Side-chain swaps in a minibinder against a hemerythrin-like protein

The target was a hemerythrin-like domain-containing protein from Pseudomonadota.

Target sequence: MNIDKFKQQHVDILGNIATLRKLTQAGVAQNAPDIARLVVAMSSTIKLHLAVEDKVLYPALQNGQNVAMARMGKQFQEEMSVIAHTYEGFAQRWNTAHSLQHHEDDFRADANIVLRTLHERMQRENRDFYPRIEAL

Starting binder sequence: FAGQVRALRKLAADGIEEIVELAGEEVLFEIIDDLIAGVQRVYPSIFDAQEAVLASDDDAANERLLRRVRRQVRRYFRRMRRRVRRLLRAR

Folding the sequences together gives this model.
Amino acid sequence: MNIDKFKQQHVDILGNIATLRKLTQAGVAQNAPDIARLVVAMSSTIKLHLAVEDKVLYPALQNGQNVAMARMGKQFQEEMSVIAHTYEGFAQRWNTAHSLQHHEDDFRADANIVLRTLHERMQRENRDFYPRIEAL
Amino acid sequence: FAGQVRALRKLAADGIEEIVELAGEEVLFEIIDDLIAGVQRVYPSIFDAQEAVLASDDDAANERLLRRVRRQVRRYFRRMRRRVRRLLRAR
């Protein structure tokens, strides 16, 4: 299965995470409109990406002949449900400049955890999951 | 208006999930470029509407704007659903 477009989505999301960290370090209140816009733009890419993984890619591995690979696919899918919910909550909390301007420290703490979680998950997918999907 | 903007975001998110599930592996790769581009237009249009209603005290105009954006989002996903169903029938 050719998944190059979804690998490119990982590159785009990781680039957006890096940009978001830069804006945060430069000043949350000063950059609040740019931060909010980026959080919303990332939501579009992340939502489509997770939907494809959840509805198409994880089931494809789960329905294969290899029991160990099927178990891996199920585990990735279950873990992704938690990550998807976590990011959705994060985006809903921080999708306006007003929220960021009034809750800067809360944003920094929240973003540090959520963005690291998302970053680490995409690295695991690149290393462990995508090679197996490509072999199908 | 915050509630209505949240509802628009949910409408878009649900639309994405519905299209991907409907298309499945059979059709997804035929439509994925259009779906990526459409989603990248839909979310910024909801954000732009949010910023406009936050900047305006004209409740009637704000209601009209949010209703217009909702129609545009619904139209996009309706068009995509029709396209996916057509492609599935052609298989």
């Amino acid at each position: 299965m050719n998944i190059d477009k979804f690998k490119q989505q990982h590159v785009d999301i990781l680039g957006n995470i890096a940009t978001l960290r830069k804006l945060t370090q430069a000043g949350v209140a000063q950059n609040a409109p740019d931060i909010a816009r980026l959080v919303v733009a990332m939501s579009s890419t992340i939502k489509l990406h997770l939907a494809v993984e959840d509805k198409v890619l994880y089931p494809a591995l789960q329905n294969g002949q290899n029991v160990a690979m099927a178990r891996m696919g199920k585990q990735f899918q279950e873990e992704m449900s938690v990550i998807a919910h976590t990011y959705e909550g994060f985006a809903q909390r921080w999708n306006t400049a007003h929220s960021l301007q009034h809750h800067e420290d809360d944003f920094r703490a929240d973003a540090n955890i959520v963005l690291r979680t998302l970053h680490e998950r995409m690295q695991r997918e690149n290393r462990d999951f995508y090679p197996r999907i490509e072999a199908l | 208006f915050a509630g209505q903007v949240r509802a628009l975001r949910k409408l878009a998110a649900d639309g994405i999930e519905e299209i991907v599930e409907l298309a499945g592996e059979e059709v997804l790769f035929e439509i994925i470029d259009d779906l990526i581009a459409g989603v990248q237009r839909v979310y910024p249009s909801i954000f732009d509407a949010q910023e406009a209603v936050l900047a305006s005290d004209d409740d009637a105009a704000n209601e009209r704007l949010l209703r217009r954006v909702r129609r545009q989002v619904r139209r996009y996903f309706r068009r995509m659903r029709r396209r996916v169903r057509r492609l599935l029938r052609a298989r």

All structures and changes in binding described here were predicted by a computational model, and none was measured.

1. The double swap E17W+F47E made the starting design a far poorer predicted binder. Binder E17, in the first helix, had formed a salt bridge with target K47, while binder F47, in the second, had rested against target A36, R37 and V40. The model could not place the variant reliably, so its contacts were unknown. Losing either a charge pair or a hydrophobic contact could have been responsible. The starting sequence remained the working design.

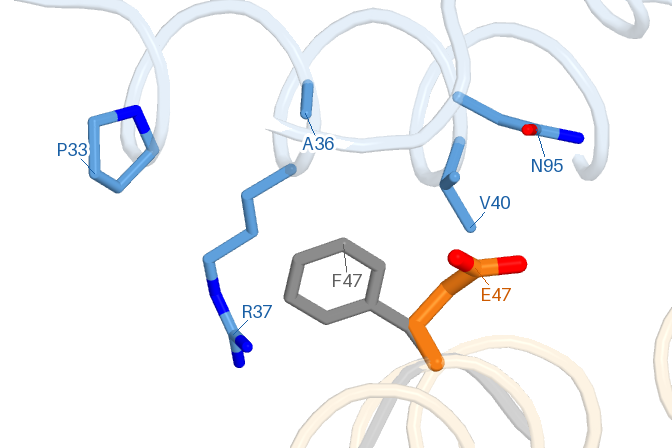
F47E laid onto the starting design's pose, with the old side chain in gray, the new one in orange, and target P33, A36, R37, V40 and N95 in blue. Only one of the repeated predictions is pictured each time, with dashes for its possible hydrogen bonds; the text counts only contacts that most of the models share.

2. With L28F, the modelled interface deteriorated sharply. The leucine, in the binder's second helix, had touched both V52 and V56 of the target, whereas phenylalanine reached only V52. With the neighbouring binder residues as they were, the rigid ring apparently fitted this pair of valines less well than a branched side chain did. The swap was dropped.

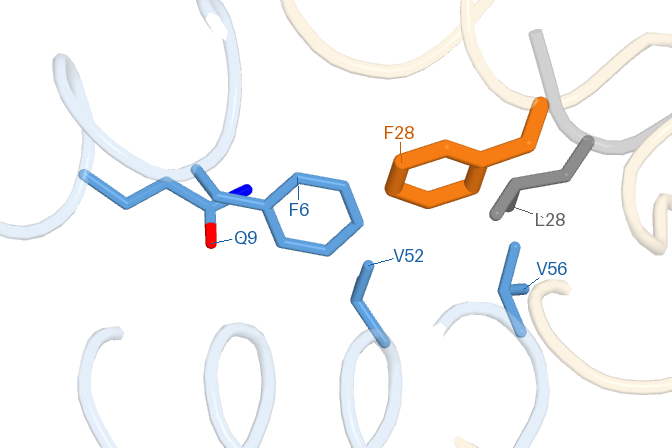
L28F beside target F6, Q9, V52 and V56.

3. E17D+I36Q improved predicted binding and gave a new working design. The shorter acid at binder position 17 kept the salt bridge to target K47 and also lay against target K55. In the second helix, binder Q36 preserved the isoleucine's contact with target L48 while adding a hydrogen bond to target D12. Elsewhere, binder P44 met target A41. Glutamine plausibly suited a site with both polar and nonpolar neighbours, but the gain could not be assigned to either swap alone.

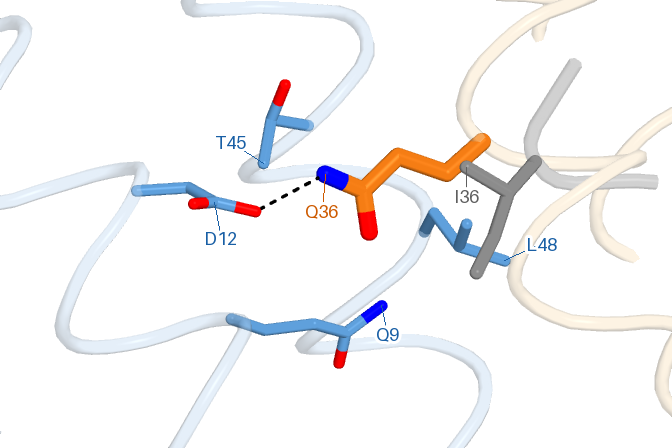
I36Q among target Q9, D12, T45 and L48.

4. Predicted binding was essentially unchanged by L28F+F29Y, and the pair was not adopted. This time binder F28 retained both target V52 and V56 and extended to target K5 and F6. Next to it, binder Y29 kept target K5, gave up F6, and contacted N2, hydrogen bonding to its backbone. Since L28F alone had been so costly, the tyrosine may have made room for the ring, although the working design had also changed in between.

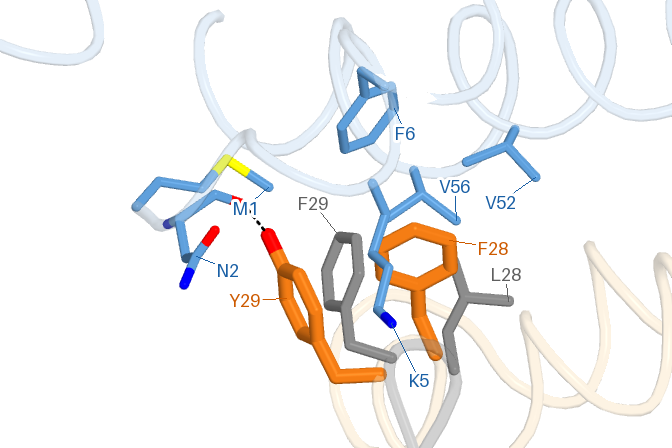
L28F+F29Y with target M1, N2, K5, F6, V52 and V56.

5. The R9E+E25P variant was less likely to bind, by the model, and was set aside. In the first helix, binder R9 had leaned on target N95, which glutamate scarcely reached. In the loop between the helices, proline kept the contact that binder E25 had made with target V56. Binder I16 lost target L48, while binder L28 and I32 gained target K55 and V52, respectively. Either the charge reversal or a stiffer loop might have caused the decline.

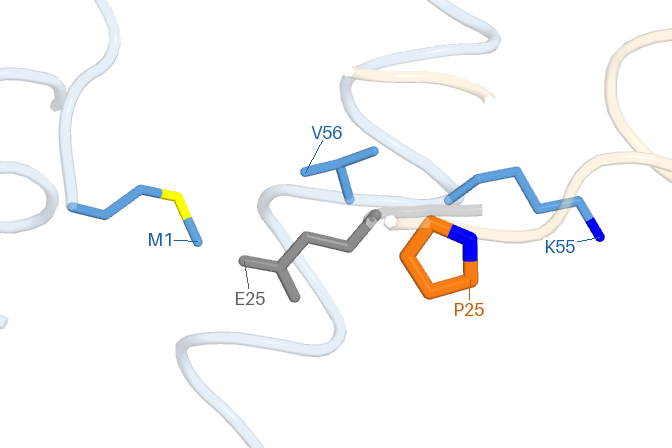
E25P near target M1, K55 and V56.

6. P44D made little difference to predicted binding. The proline, in the binder's second helix, had sat against target A41, and aspartate only grazed that residue and target R37. No salt bridge formed despite the nearby arginine. The result suggested that the proline's contact contributed little and that the acid offered nothing better, so the working design kept P44.

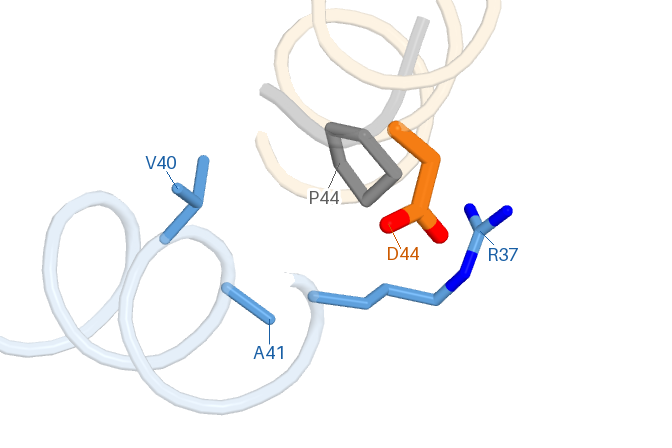
P44D facing target R37, V40 and A41.

7. Y43Q reduced predicted binding. Binder Y43, in the second helix, had spread across target V40, S43 and S44. Glutamine held on to V40 and S44, even forming a hydrogen bond with the latter, but no longer covered S43. Elsewhere, binder Q40 lost its hydrogen bond to target T45 and binder A13 gained contact with target K47. The new polar bond seemed a poor exchange for the broad face of the ring, and tyrosine stayed.

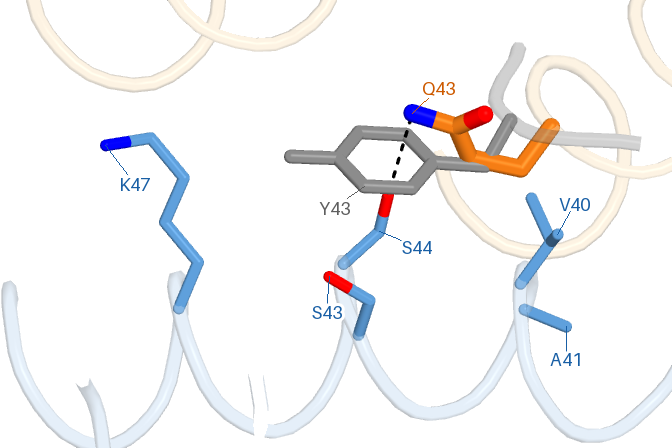
Y43Q with target V40, A41, S43, S44 and K47.

8. The model judged the I16Y variant much less likely to bind. From the first helix, binder I16 had nestled against target K47 and L48, but tyrosine found no lasting contact. The salt bridge from binder D17 to target K47 also disappeared, as did the hydrogen bonds from binder Q36 and Q40 to target D12 and T45. Although binder I32 gained target Q9 and V52, the pattern suggested that the ring was too bulky and disturbed the surrounding interface. Isoleucine was retained.

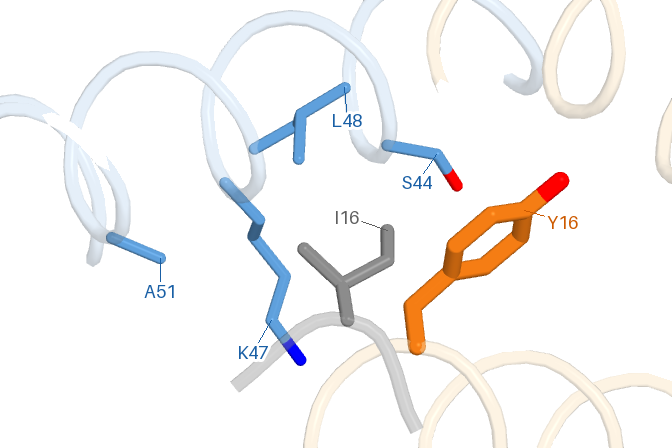
I16Y beside target S44, K47, L48 and A51.

9. L28R+D48N caused a large fall in predicted binding and was discarded. Binder R28 still touched target V56 but lost V52. Farther along the second helix, the salt bridge between binder D48 and target R37 became a hydrogen bond from neutral asparagine. Binder Q40 and P44 also lost their links to target T45 and A41. Placing a charge against valines and removing a charge pair were both plausible costs, which this variant could not separate.

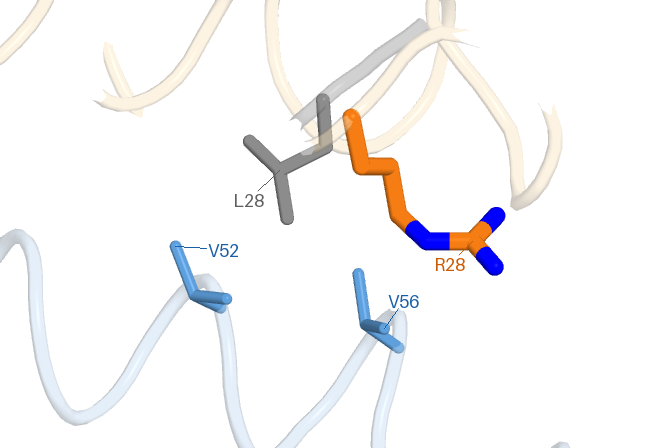
L28R next to target V52 and V56.

10. D17N yielded a poorer predicted binder. Aspartate had paired with target K47 and touched target K55, whereas asparagine made no persistent contact with the target. Binder Y43 also slipped off target S43, and added contacts from binder A13 and I32 did not compensate. Because the two side chains are almost the same size, the loss of negative charge beside the lysines was the likeliest explanation. The working design kept D17.

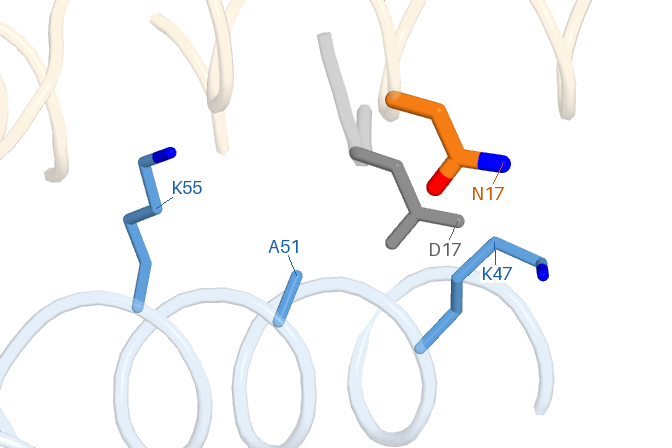
D17N with target K47, A51 and K55.

11. At the same position, D17W greatly reduced predicted binding and was rejected. Tryptophan gave up the aspartate's contacts with target K47 and K55 and merely brushed target A51. Binder I16, Y43 and P44 lost target K47, S43 and A41, respectively, though binder A13 and I32 again gained contacts. The larger penalty than with asparagine suggested that bulk added to the cost of losing the charge. It also hinted that tryptophan alone might have accounted for the first variant's result.

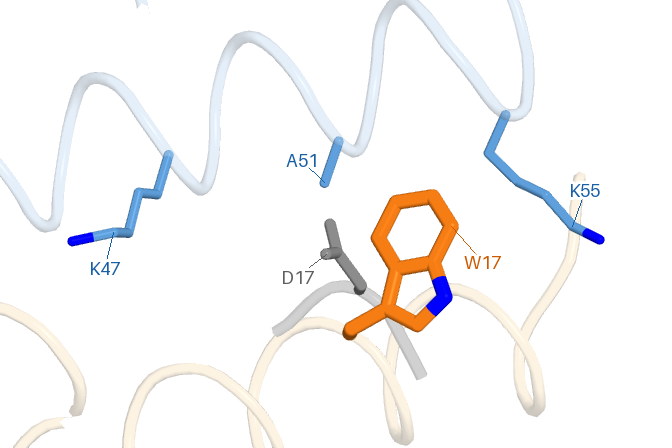
D17W with target K47, A51 and K55.

12. F47H left the binder about as likely to bind, by the model. Histidine preserved the phenylalanine's contacts with target A36, R37 and V40, and its contact with target N95 became a hydrogen bond to the backbone. Binder Q50 lost its own bond to that backbone and binder P44 left target A41, while binder E51 and L54 engaged target A97 and T96. A more polar ring evidently served about as well here, but the swap was not carried forward.

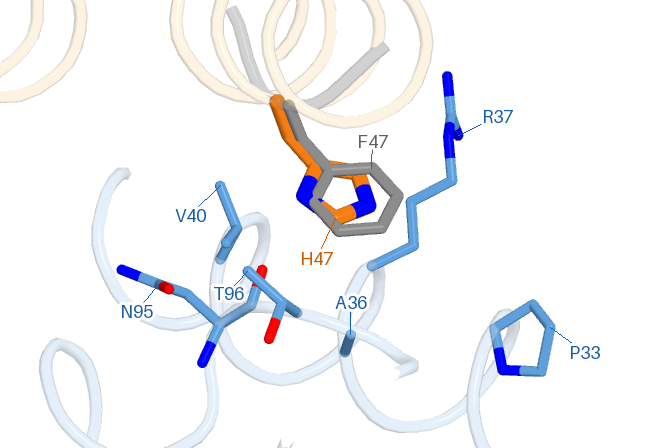
F47H among target P33, A36, R37, V40, N95 and T96.

13. The modelled interface deteriorated with A13I. Alanine, in the binder's first helix, had been only just within reach of target K47, and isoleucine made fuller contact with it. No contact was lost elsewhere, so the contacts did not explain the decline. Alanine remained in the working design.

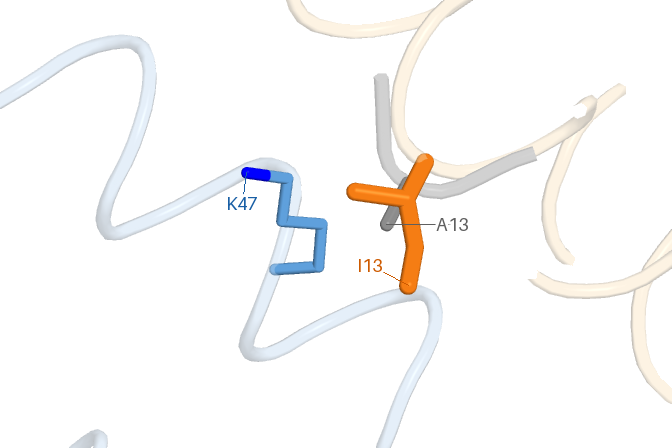
A13I beside target K47.

14. A13L+Y43S produced a poorer predicted binder, and neither swap was kept. Leucine, like isoleucine before it, settled against target K47. Serine only skimmed target V40, A41 and S44, where tyrosine had covered V40, S43 and S44. Binder Q40, P44 and F47 lost target T45, A41 and V40, respectively, while binder R9 and I32 picked up target V40 and V52. The outcome agreed with the earlier costs of enlarging position 13 and removing the ring at 43, without showing which mattered more.

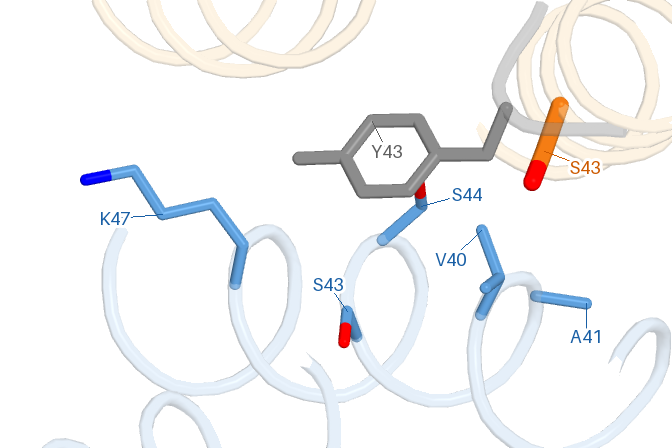
Y43S with target V40, A41, S43, S44 and K47.

15. P44L gave a better predicted binder and entered the working design. Leucine kept the proline's contact with target A41 and extended to target R37. Binder Q40 traded its hydrogen bond with target T45 for contact with A41, and binder V39 left target S44. Removing a proline may have eased the helix, but aspartate had done that without benefit. The gain therefore more probably reflected leucine itself, which favors helices and can lie against an alanine and the hydrocarbon stem of an arginine.

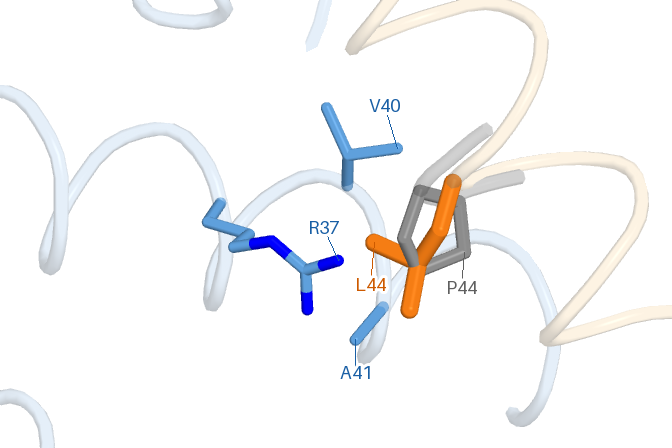
P44L facing target R37, V40 and A41.

16. With E51M, predicted binding stayed about level. Binder E51, in the second helix, had hovered at the edge of target N95, T96 and A97. Methionine made closer contact with T96, but binder Q50 lost its hydrogen bond to the backbone of target N95. The two changes may have offset each other, or both may have been minor. Glutamate was retained.

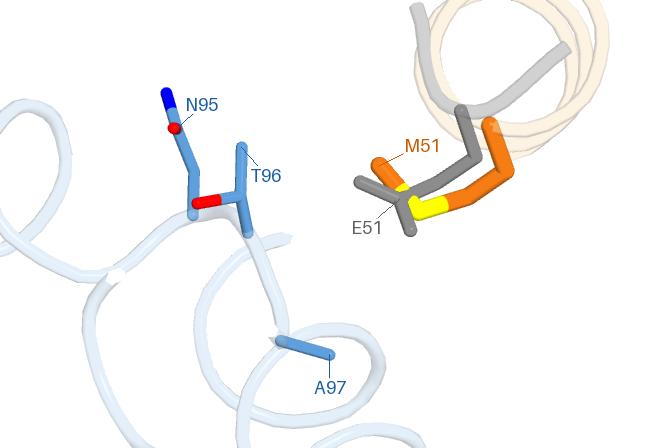
E51M near target N95, T96 and A97.

17. Q50S had no clear effect on predicted binding and was not adopted. Serine lacked the glutamine's hydrogen bond to the backbone of target N95 and made only glancing contact with target T96. Binder E51 gained a hydrogen bond to the backbone of target A97, while binder D17 lost touch with target K55. The bond from Q50 thus appeared dispensable, or at least replaceable by a neighbour's.

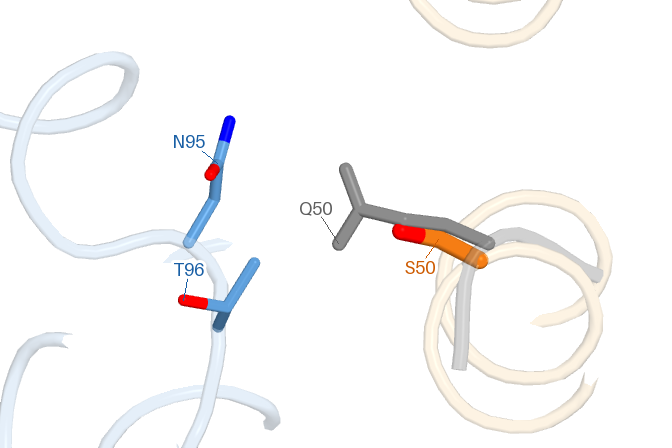
Q50S near target N95 and T96.

18. R9Q+D17N left predicted binding much as it was, and the working design stood. Binder R9 had hardly reached target N95, whereas glutamine formed a hydrogen bond with target Q92. Binder N17 hydrogen bonded to target K47, in place of the aspartate's salt bridge and its contact with target K55. These bonds may have made up for the charge whose loss had seemed costly in variant 10. However, L44 was now present too, so the difference could not be credited to R9Q alone.

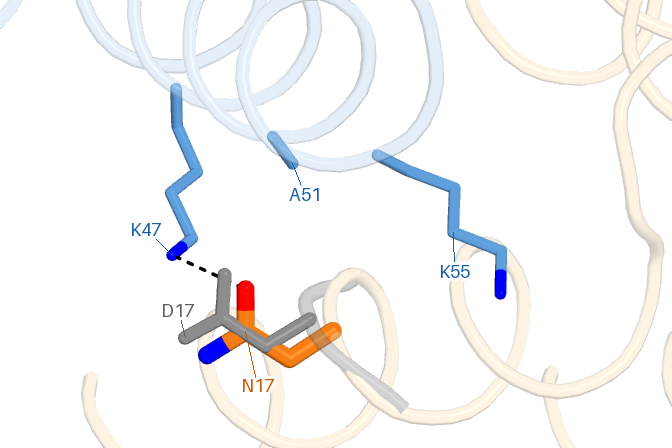
D17N, from the R9Q+D17N variant, with target K47, A51 and K55.

The best design overall was variant 15, which carried E17D+I36Q+P44L. It was a far better predicted binder than the starting design, and its interface was modelled with confidence.

Final binder sequence: FAGQVRALRKLAADGIDEIVELAGEEVLFEIIDDLQAGVQRVYLSIFDAQEAVLASDDDAANERLLRRVRRQVRRYFRRMRRRVRRLLRAR

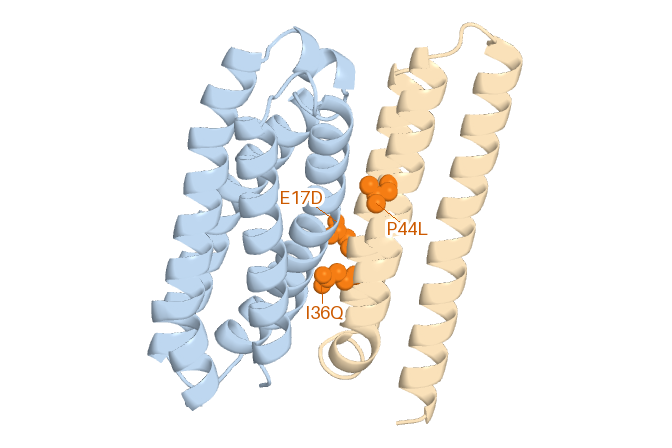
The whole final complex, with the target in pale blue, the binder in pale orange, and the side chains changed by E17D+I36Q+P44L as orange spheres.

The predictions favored a binder that laid nonpolar side chains along the target's helices and flanked them with acids. Binder I16, V20, L28 and L35 covered the patch around target L48, A51 and V52. Farther along, the model preferred tyrosine at binder position 43, over target V40, S43 and S44, and leucine at 44, against target R37 and A41. Either phenylalanine or histidine served at binder position 47. Binder D17, D33 and D48 paired with target K47, K5 and R37, although only the first was tested alone. Glutamine at binder position 36, introduced together with D17, touched target L48 and hydrogen bonded to target Q9 and D12 in the final model.

The predictions disfavored large rings at binder positions 16 and 17, a bulkier residue at 13, and smaller polar residues at 43. Phenylalanine at 28 and asparagine at 17 were costly alone and tolerated only alongside other changes, while arginine at 28 and glutamate at 47 appeared only in double swaps that fared badly. Binder positions 50 and 51, facing the target's loop at N95 and T96, accepted the swaps tried with little predicted consequence.